# Shaping a nanobody against a PTS EIIB domain

How does a binder hold a surface that is partly oily and partly polar? Nonpolar groups benefit from being buried, while polar groups give up water and need new partners in return. This site, on a PTS EIIB type-2 domain-containing protein from Bacillota, presents both kinds across helix, strand and loop.

The target sequence: MKKKILVACGAGVCTSTVALQKLQAKMAEEGLADQVAYGQCSVADLPMNAENYDVVVTTSRVEGDYGTPVVFGLPFITSIGMDDCVDEILDILEL

The starting binder, a 116-residue nanobody: QVQLQESGGGLVQPGGSLRLSCAASGDISNLYVVGWYRQSPGKQRELVATIDSDGFPYHVYSVKGRFTISRENAKNAWYLQMNSLKPEDTGVYYCHALTFDLRQSWGQGTQVTVSS

Predicted complex (target, then binder):
């Protein structure tokens, strides 16, 4: 059964597409491309969408508890700390 | 196109305080996330804190409660108030800006040394 990753960005910025592309490349490098599925939304839509996913990766800081683990994905934009961020995601997904 | 200049670094005793400032100039209408990174000797550059264009801050766990990032949009500046400084906070501190079109800009760095 595929694990589901939701990538979210703040209002007015479409950085989630860049973060998604880099995350997909990292998953392919790990040999995990066929074990994960992805969605995208805005941070404003997290209350409605997060429950359908196993982890949320955001490119902006969010407050609140959406019932799904949230990982701060700025490393996918900056390329600083990206391996640590992937490790956190994989730990949450138990992959 | 975005130029960043840090100030406020220096030598301080453990338990002391410093306030770092970053002033941005150039094509500043497009700043999305700004922040501070640091690099200790022999280590890679690491995130310390960010603040987005809506004013939402993030601080890494090792500095949470001791450091406070703030942003002054009217002056195109952001600040890092560093309290209760420890020797492990020693390093070169870099201000950083990420634009909405995903360009990154870095300052040249300011040395912070925490030593008795």
């Amino acid at each position: 059964m595929k694990k589901k990753i939701l990538v979210a960005c703040g209002a007015g910025v479409c950085t989630s597409t860049v973060a998604l592309q880099k995350l997909q490349a990292k998953m392919a490098e790990e040999g995990l491309a066929d074990q994960v599925a992805y969605g995208q939304c805005s941070v404003a839509d997290l209350p409605m969408n997060a429950e359908n996913y196993d982890v949320v990766v955001t490119t902006s800081r969010v407050e609140g508890d959406y019932g799904t683990p949230v990982v701060f994905g700025l490393p996918f934009i900056t390329s600083i700390g990206m391996d640590d961020c992937v490790d956190e995601i994989l730990d949450i997904l138990e992959l | 196109q975005v130029q960043l200049q840090e100030s406020g670094g220096g030598l301080v005793q453990p338990g002391g305080s410093l306030r770092l400032s970053c002033a941005a100039s150039g094509d500043i209408s497009n700043l999305y996330v700004v922040g501070w990174y640091r690099q200790s000797p022999g280590k890679q550059r690491e995130l310390v804190a960010t603040i987005d264009s809506d004013g939402f801050p993030y601080h890494v766990y090792s500095v949470k409660g001791r450091f406070t990032i703030s942003r002054e949009n009217a002056k195109n500046a952001w600040y890092l108030q560093m309290n209760s400084l420890k020797p492990e906070d020693t390093g070169v501190y870099y201000c950083h800006a990420l634009t909405f079109d995903l360009r990154q800009s870095w300052g040249q760095g300011t040395q912070v040394t925490v030593s008795s």

Numbering runs sequentially along each chain, with no antibody scheme. All structures and binding outcomes here are computed predictions rather than measurements.

In the starting model, binder Y32 in CDR1 lies against target V13 and T15, and binder Y58 in CDR2 against target R61 and F72. The binder's CDR3 meets target V13, T15, V18, I77 and T78, while its framework residues Y37 and W106 cover target I80. Each trial alters the working design, meaning the best one so far.

## Trial 1

Q: Is binding lower or higher after Y to F at position 32 and Q to V at position 104?

A: Much lower, by prediction. Binder Y32 and Q104 hydrogen-bond to the backbone of target T59 and T78, respectively, and neither new side chain can do so. That may explain the loss, but the variant has no reliable pose, and the two effects cannot be separated.

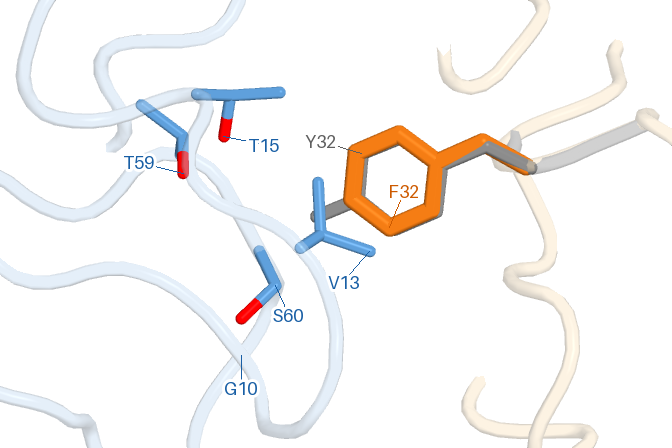
Y to F at position 32, laid onto the earlier pose, with the old side chain gray, the new one orange and target residues including V13, T15 and T59 blue. Dashes in these pictures mark polar contacts in a single prediction; the text counts only contacts that most of the models share.

## Trial 2

Q: Is it true, as a colleague thinks, that V to Y at position 33 weakens binding?

A: No, predicted binding is far stronger. Valine in this CDR1 position only grazes target L74. Tyrosine lies against target F72 and L74 and hydrogen-bonds to the backbone of T59 and R61. It seems to suit both sides of the site's chemistry, offering a ring to the nonpolar patch and a hydroxyl to the loop. Binder T50 also gains contact with that patch, and binder Y32 bonds to target S60. This becomes the working design.

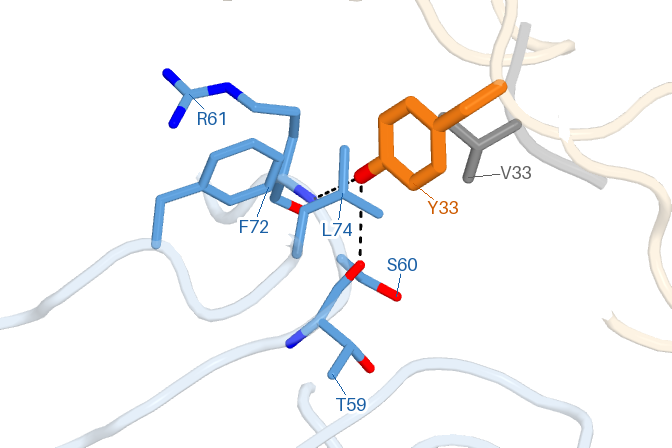
V to Y at position 33, with target T59, R61, F72 and L74.

## Trial 3

Q: What do Y to W at position 32 and D to E at position 52 do to the interaction?

A: They tighten it in the model. Binder position 32 trades its hydrogen bond with target S60 for packing against T15 and T59. In CDR2, where aspartate hardly reaches target R61, the longer glutamate bonds to the R61 backbone and both touches and bonds to S60. The two may be dividing the packing and polar work between them. Although binder T50 loses target L74, both substitutions are carried forward.

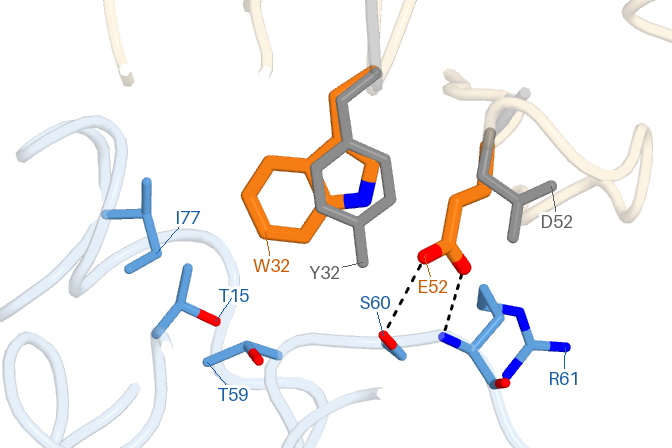
Y to W at position 32 and D to E at position 52, with target T15, T59, S60 and R61.

## Trial 4

Q: Is Y to G at position 33, with Y to D at position 58, harmful or helpful to the complex?

A: Very harmful, the prediction says. The binder gives up two rings that rest on target F72, along with the hydroxyl that bonds to the target's T59 backbone. Stripping so much surface plausibly undoes the fit, though no trustworthy pose emerges to inspect.

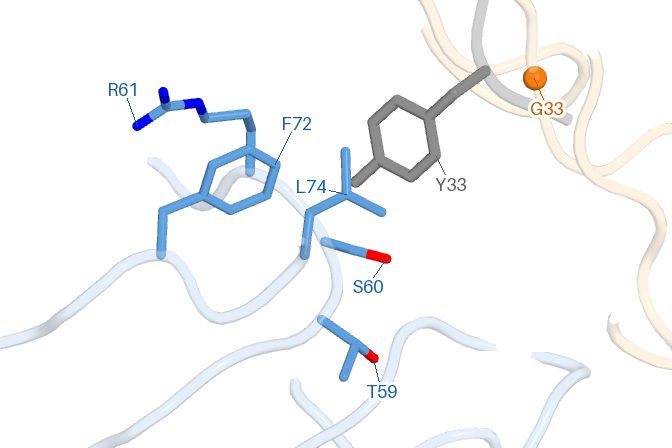
Y to G at position 33, with target T59, F72 and L74.

## Trial 5

Q: Does binding fall or rise after Y to R at position 58 and H to R at position 96?

A: It is predicted to fall steeply. Beforehand, binder Y58 leans on target R61 and F72, and H96 in CDR3 just brushes target T78. Added positive charge near target R61 could be repulsive, but without a dependable pose that remains a guess.

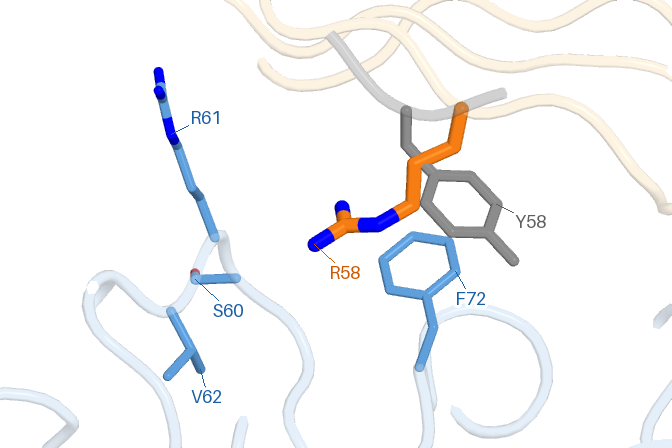
Y to R at position 58, with target R61 and F72.

## Trial 6

Q: A colleague expects poorer binding from W to S at position 32 and Y to R at position 33. Do you agree?

A: Yes, modelled binding is far poorer. Serine loses the tryptophan's contacts with target T15 and T59. Arginine still reaches target L74 and the T59 backbone but misses F72, and binder E52 loses its bond to target R61. Lost aromatic packing is a likely cause, and a gained contact between binder L102 and target V18 does not compensate.

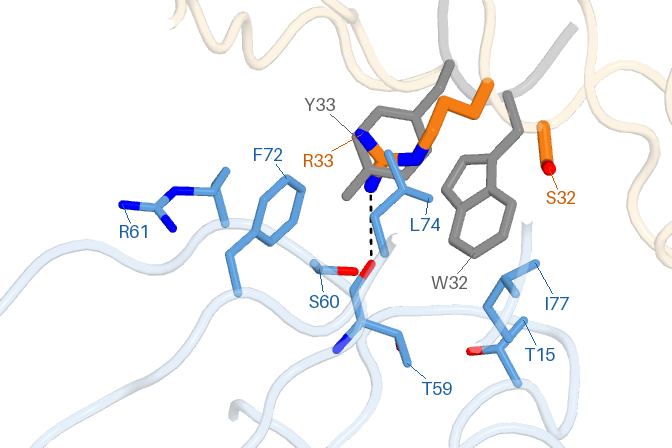
W to S at position 32 and Y to R at position 33, with target T15, T59, F72 and L74.

## Trial 7

Q: What happens to the interaction with D to N at position 54 and F to L at position 56?

A: It is predicted to tighten. In CDR2, asparagine grazes target R61 where aspartate has no lasting contact, and leucine rests on target R61 and E63 just as phenylalanine does. These similar contacts do not explain the gain, and neither substitution can be credited alone. Both enter the working design.

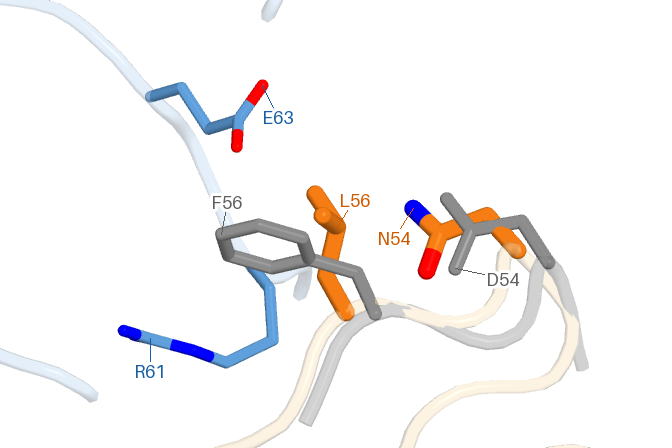
D to N at position 54 and F to L at position 56, with target R61 and E63.

## Trial 8

Q: Does E to S at position 52 harm or help the complex?

A: It harms the modelled complex. Serine touches target R61 but makes neither of the glutamate's hydrogen bonds, to target S60 and the R61 backbone. Serine is capable of hydrogen bonding, so its shortcoming is probably reach. The working design keeps E52.

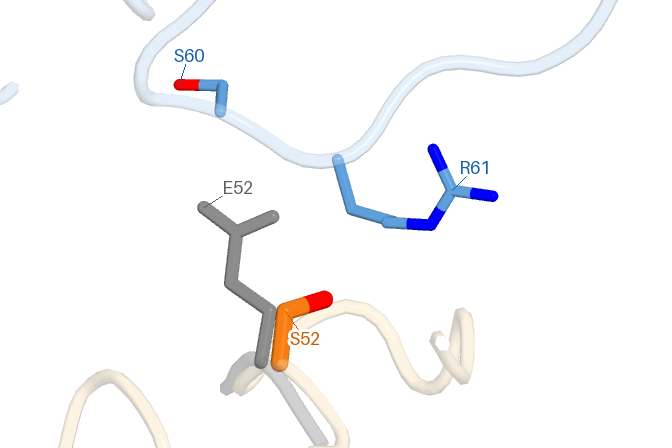
E to S at position 52, with target S60 and R61.

## Trial 9

Q: Is binding lower or higher after W to G at position 32 and L to R at position 56?

A: Far lower, as computed. Glycine gives up target T15 and T59, while arginine keeps target R61 but loses E63. The disturbance spreads: binder Y33 loses target F72, and binder Y33 and P57 both lose hydrogen bonds to target R61. The tryptophan may help seat its neighbor, or the arginine may unsettle the target loop.

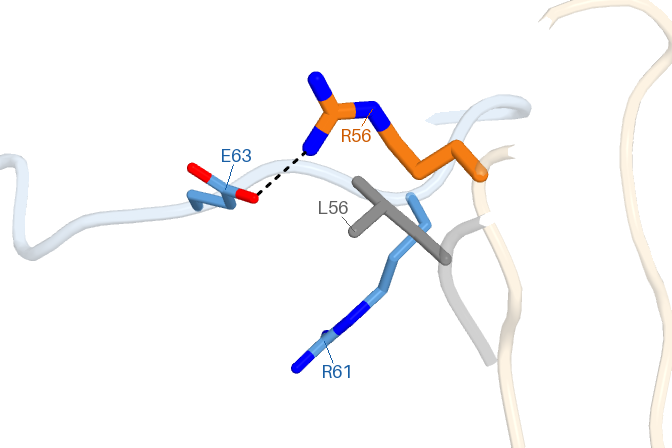
L to R at position 56, with target R61 and E63.

## Trial 10

Q: Would you side with a colleague who says Y to A at position 33 and Q to E at position 104 weaken binding?

A: Yes, predicted binding is much weaker. Alanine retains none of the tyrosine's contacts with target T59, R61, F72 and L74. In CDR3, glutamate loses the bond to the target's T78 backbone and scarcely touches that residue, perhaps because it lacks glutamine's amide donor. Binder T50 regains target L74 without rescuing the variant.

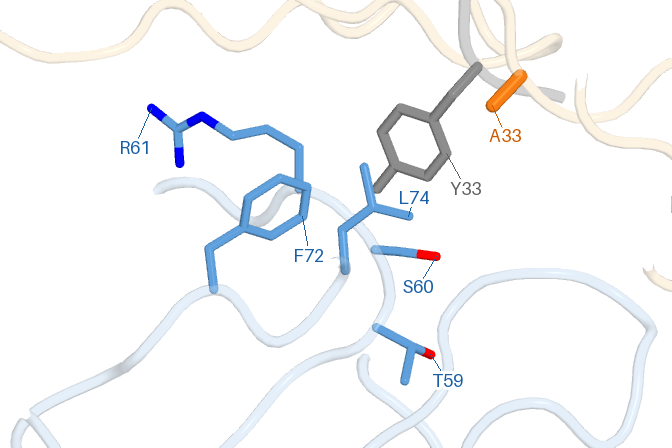
Y to A at position 33, with target T59, R61, F72 and L74.

## Trial 11

Q: What do Y to V at position 33 and Y to I at position 58 do to the interaction?

A: They loosen it greatly in the model. Isoleucine still meets target R61 and F72, but valine keeps only a faint touch on target L74. Binder W32, T50 and E52 each lose a contact too. The pattern points toward position 33, although a paired change cannot prove it.

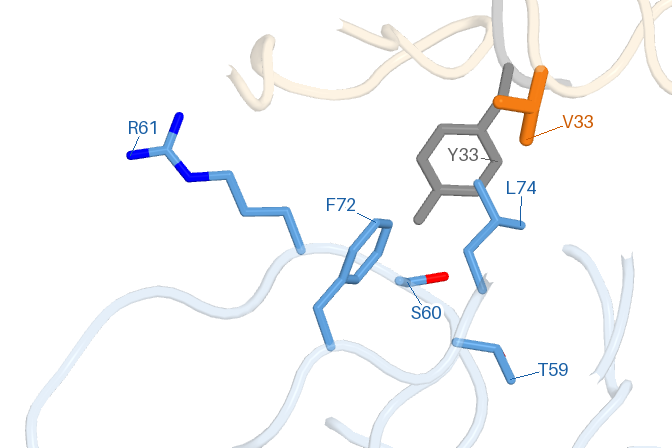
Y to V at position 33, with target T59, R61, F72 and L74.

## Trial 12

Q: Is Y to I at position 58, with L to I at position 98, harmful or helpful?

A: Harmful, by prediction. Binder I58 keeps target R61 and F72, while position 98 in CDR3 shifts from target I77 to L74. Binder W32 and L102 gain nonpolar contacts, but Y33 and E52 lose their bonds to the target's R61 backbone. Extra packing apparently does not repay those polar losses.

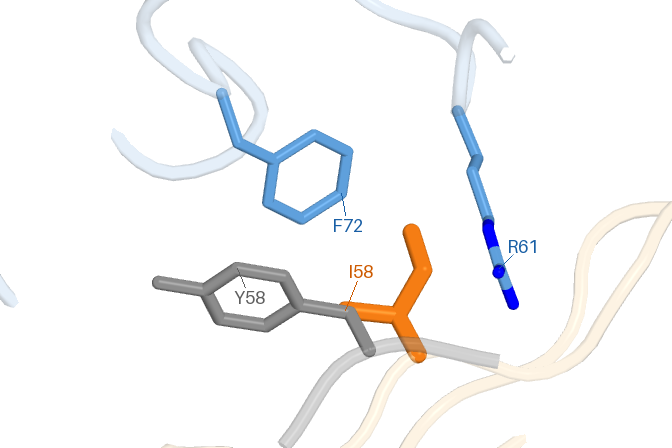
Y to I at position 58, with target R61 and F72.

## Trial 13

Q: Does binding fall or rise after Y to V at position 33 alone?

A: Computed binding falls sharply. Valine barely reaches target L74 and loses F72 and both backbone bonds. Binder W32 also loses target T59, binder T50 loses target F72, and binder E52 loses its bond to target S60. The tyrosine thus appears to hold neighboring contacts in place as well as making its own.

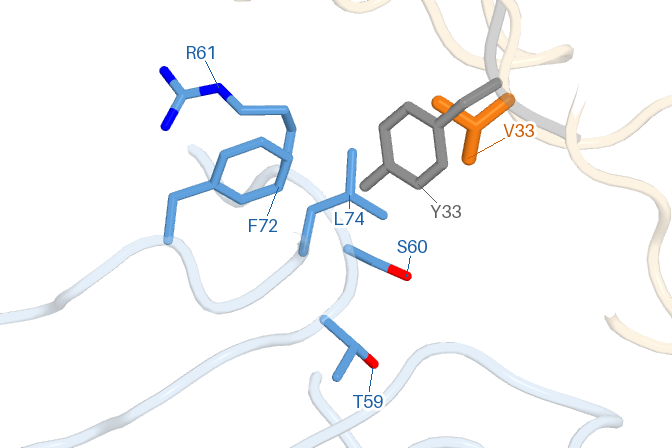
Y to V at position 33, with target T59, S60, R61, F72 and L74.

## Trial 14

Q: Is it true, as a colleague suggests, that E to D at position 52 gives poorer binding?

A: Yes, according to the prediction. Aspartate rests against target R61 but bonds to neither its backbone nor S60, while binder L102 picks up target T15. The charge is unchanged and the side chain is one methylene shorter, so, as with serine, reach seems to be the issue.

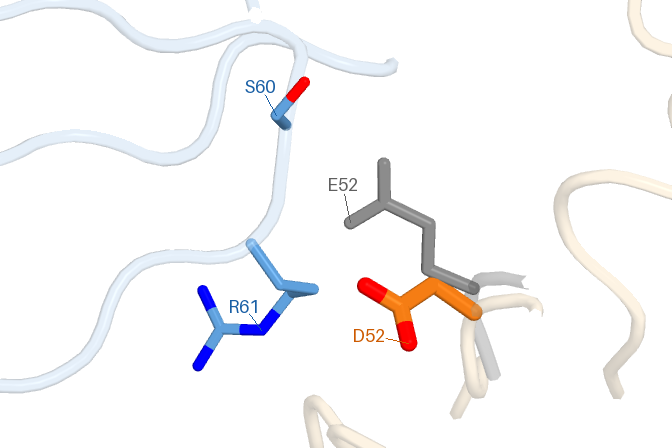
E to D at position 52, with target S60 and R61.

## Trial 15

Q: How do P to L at position 57 and L to V at position 102 affect the interaction?

A: They are predicted to loosen it. Either residue at binder position 102 only skims target T15, V18 and I77. Position 57 loses the hydrogen bond from its own backbone to target R61, and binder Y33, T50 and L56 each shed a contact, though W32 gains target I77. Proline's rigidity may hold CDR2 in a useful shape, but its effect is not isolated.

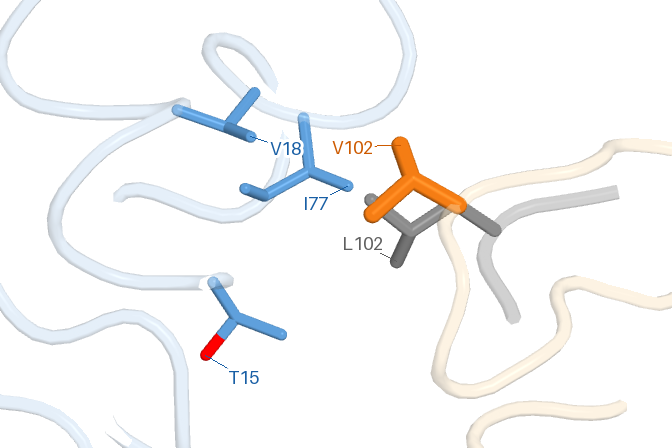
L to V at position 102, with target T15, V18 and I77.

## Trial 16

Q: Do E to Y at position 52 and L to K at position 56 harm or help the complex?

A: They harm it greatly in the model. Lysine forms a salt bridge with target E63 in place of leucine's packing, but tyrosine finds no stable contact, forfeiting the glutamate's bonds to target S60 and R61. Binder W32 and T50 also lose packing. A salt bridge competing with water may be worth too little to cover these losses.

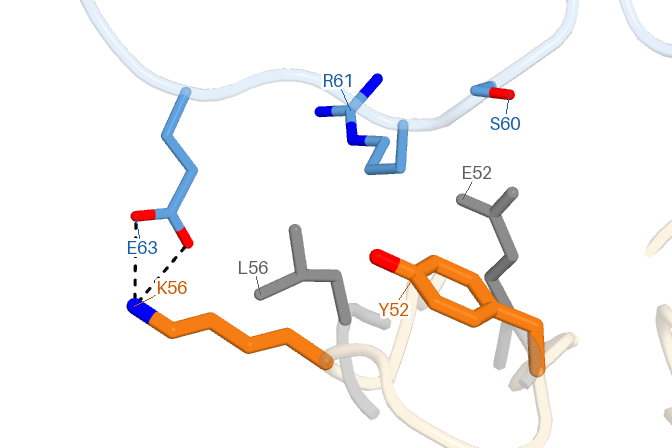
E to Y at position 52 and L to K at position 56, with target S60, R61 and E63.

## Trial 17

Q: Is binding lower or higher after Y to N at position 58?

A: Lower, as predicted. Asparagine keeps target F72 but lets go of R61, and binder L56 loses target E63. A broad ring probably spans the target's arginine and phenylalanine better than a small amide can.

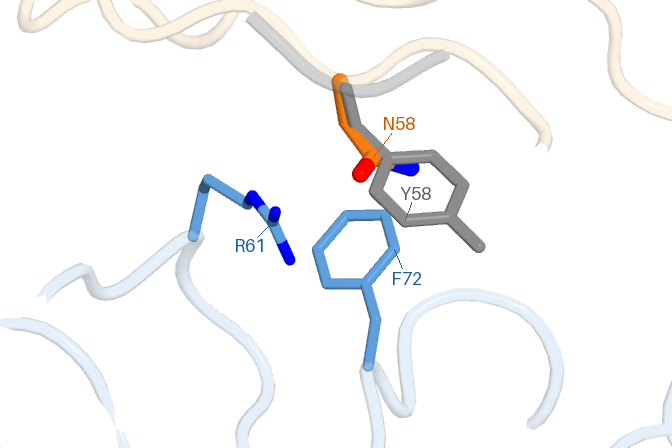
Y to N at position 58, with target R61 and F72.

## Trial 18

Q: A colleague thinks Y to A at position 33 alone weakens binding. What is your opinion?

A: The prediction agrees, and the loss is large. Alanine makes no lasting target contact, and binder E52 loses its bond to target S60, though binder L102 gains target T15. Even with binder Q104 intact, a methyl group apparently cannot stand in for the ring and hydroxyl.

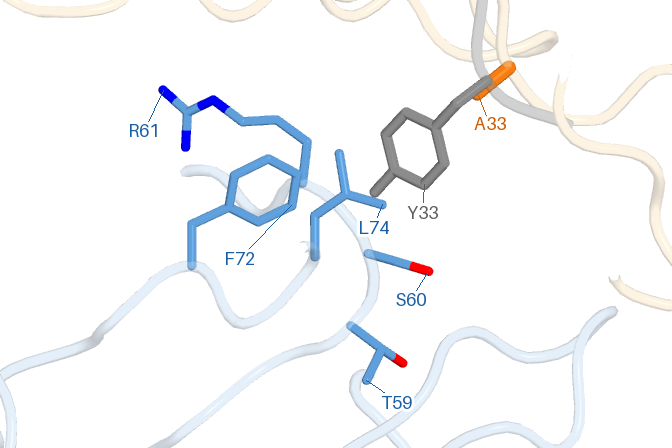
Y to A at position 33, with target T59, S60, R61, F72 and L74.

## What this target wants

The best design overall is the working design from trial 7. It carries Y to W at position 32, V to Y at 33, D to E at 52, D to N at 54 and F to L at 56. Its interface is confidently modelled, and its predicted binding is far better than at the start.

Its sequence: QVQLQESGGGLVQPGGSLRLSCAASGDISNLWYVGWYRQSPGKQRELVATIESNGLPYHVYSVKGRFTISRENAKNAWYLQMNSLKPEDTGVYYCHALTFDLRQSWGQGTQVTVSS

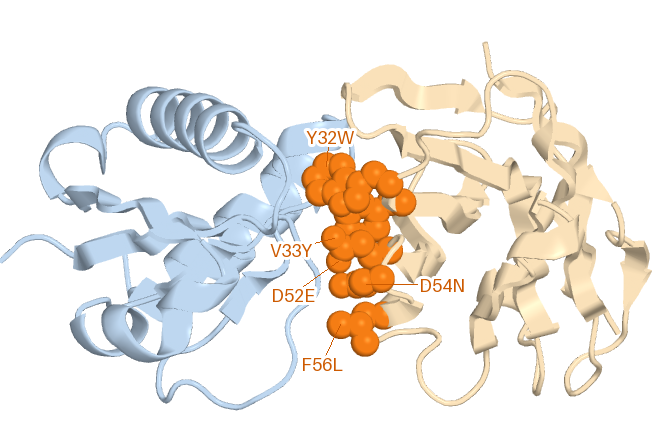
The whole final complex, with the target pale blue, the binder pale orange and side chains that differ from the start as orange spheres.

The predictions favor a binder that covers the target's F72 and L74 patch while hydrogen-bonding to its loop from T59 to R61. Tyrosine at binder position 33 does both and has the strongest support. Single substitutions also favor glutamate at 52, apparently for its reach, and tyrosine over a small amide at 58.

Evidence for binder W32, N54, L56, P57, L98 and Q104 comes only from paired substitutions. It suggests a large aromatic at 32, nonpolar packing at 56 and 98, rigidity at 57 and an amide at 104. The binder's framework Y37 and W106 cover target I80 but remain untested.

The predictions argue against shrinking the binder's aromatic residues, shortening the side chain at 52, or trading bonds to the target backbone for extra packing. Every variant that adds arginine or lysine near target R61 also fares much worse, though always alongside another substitution.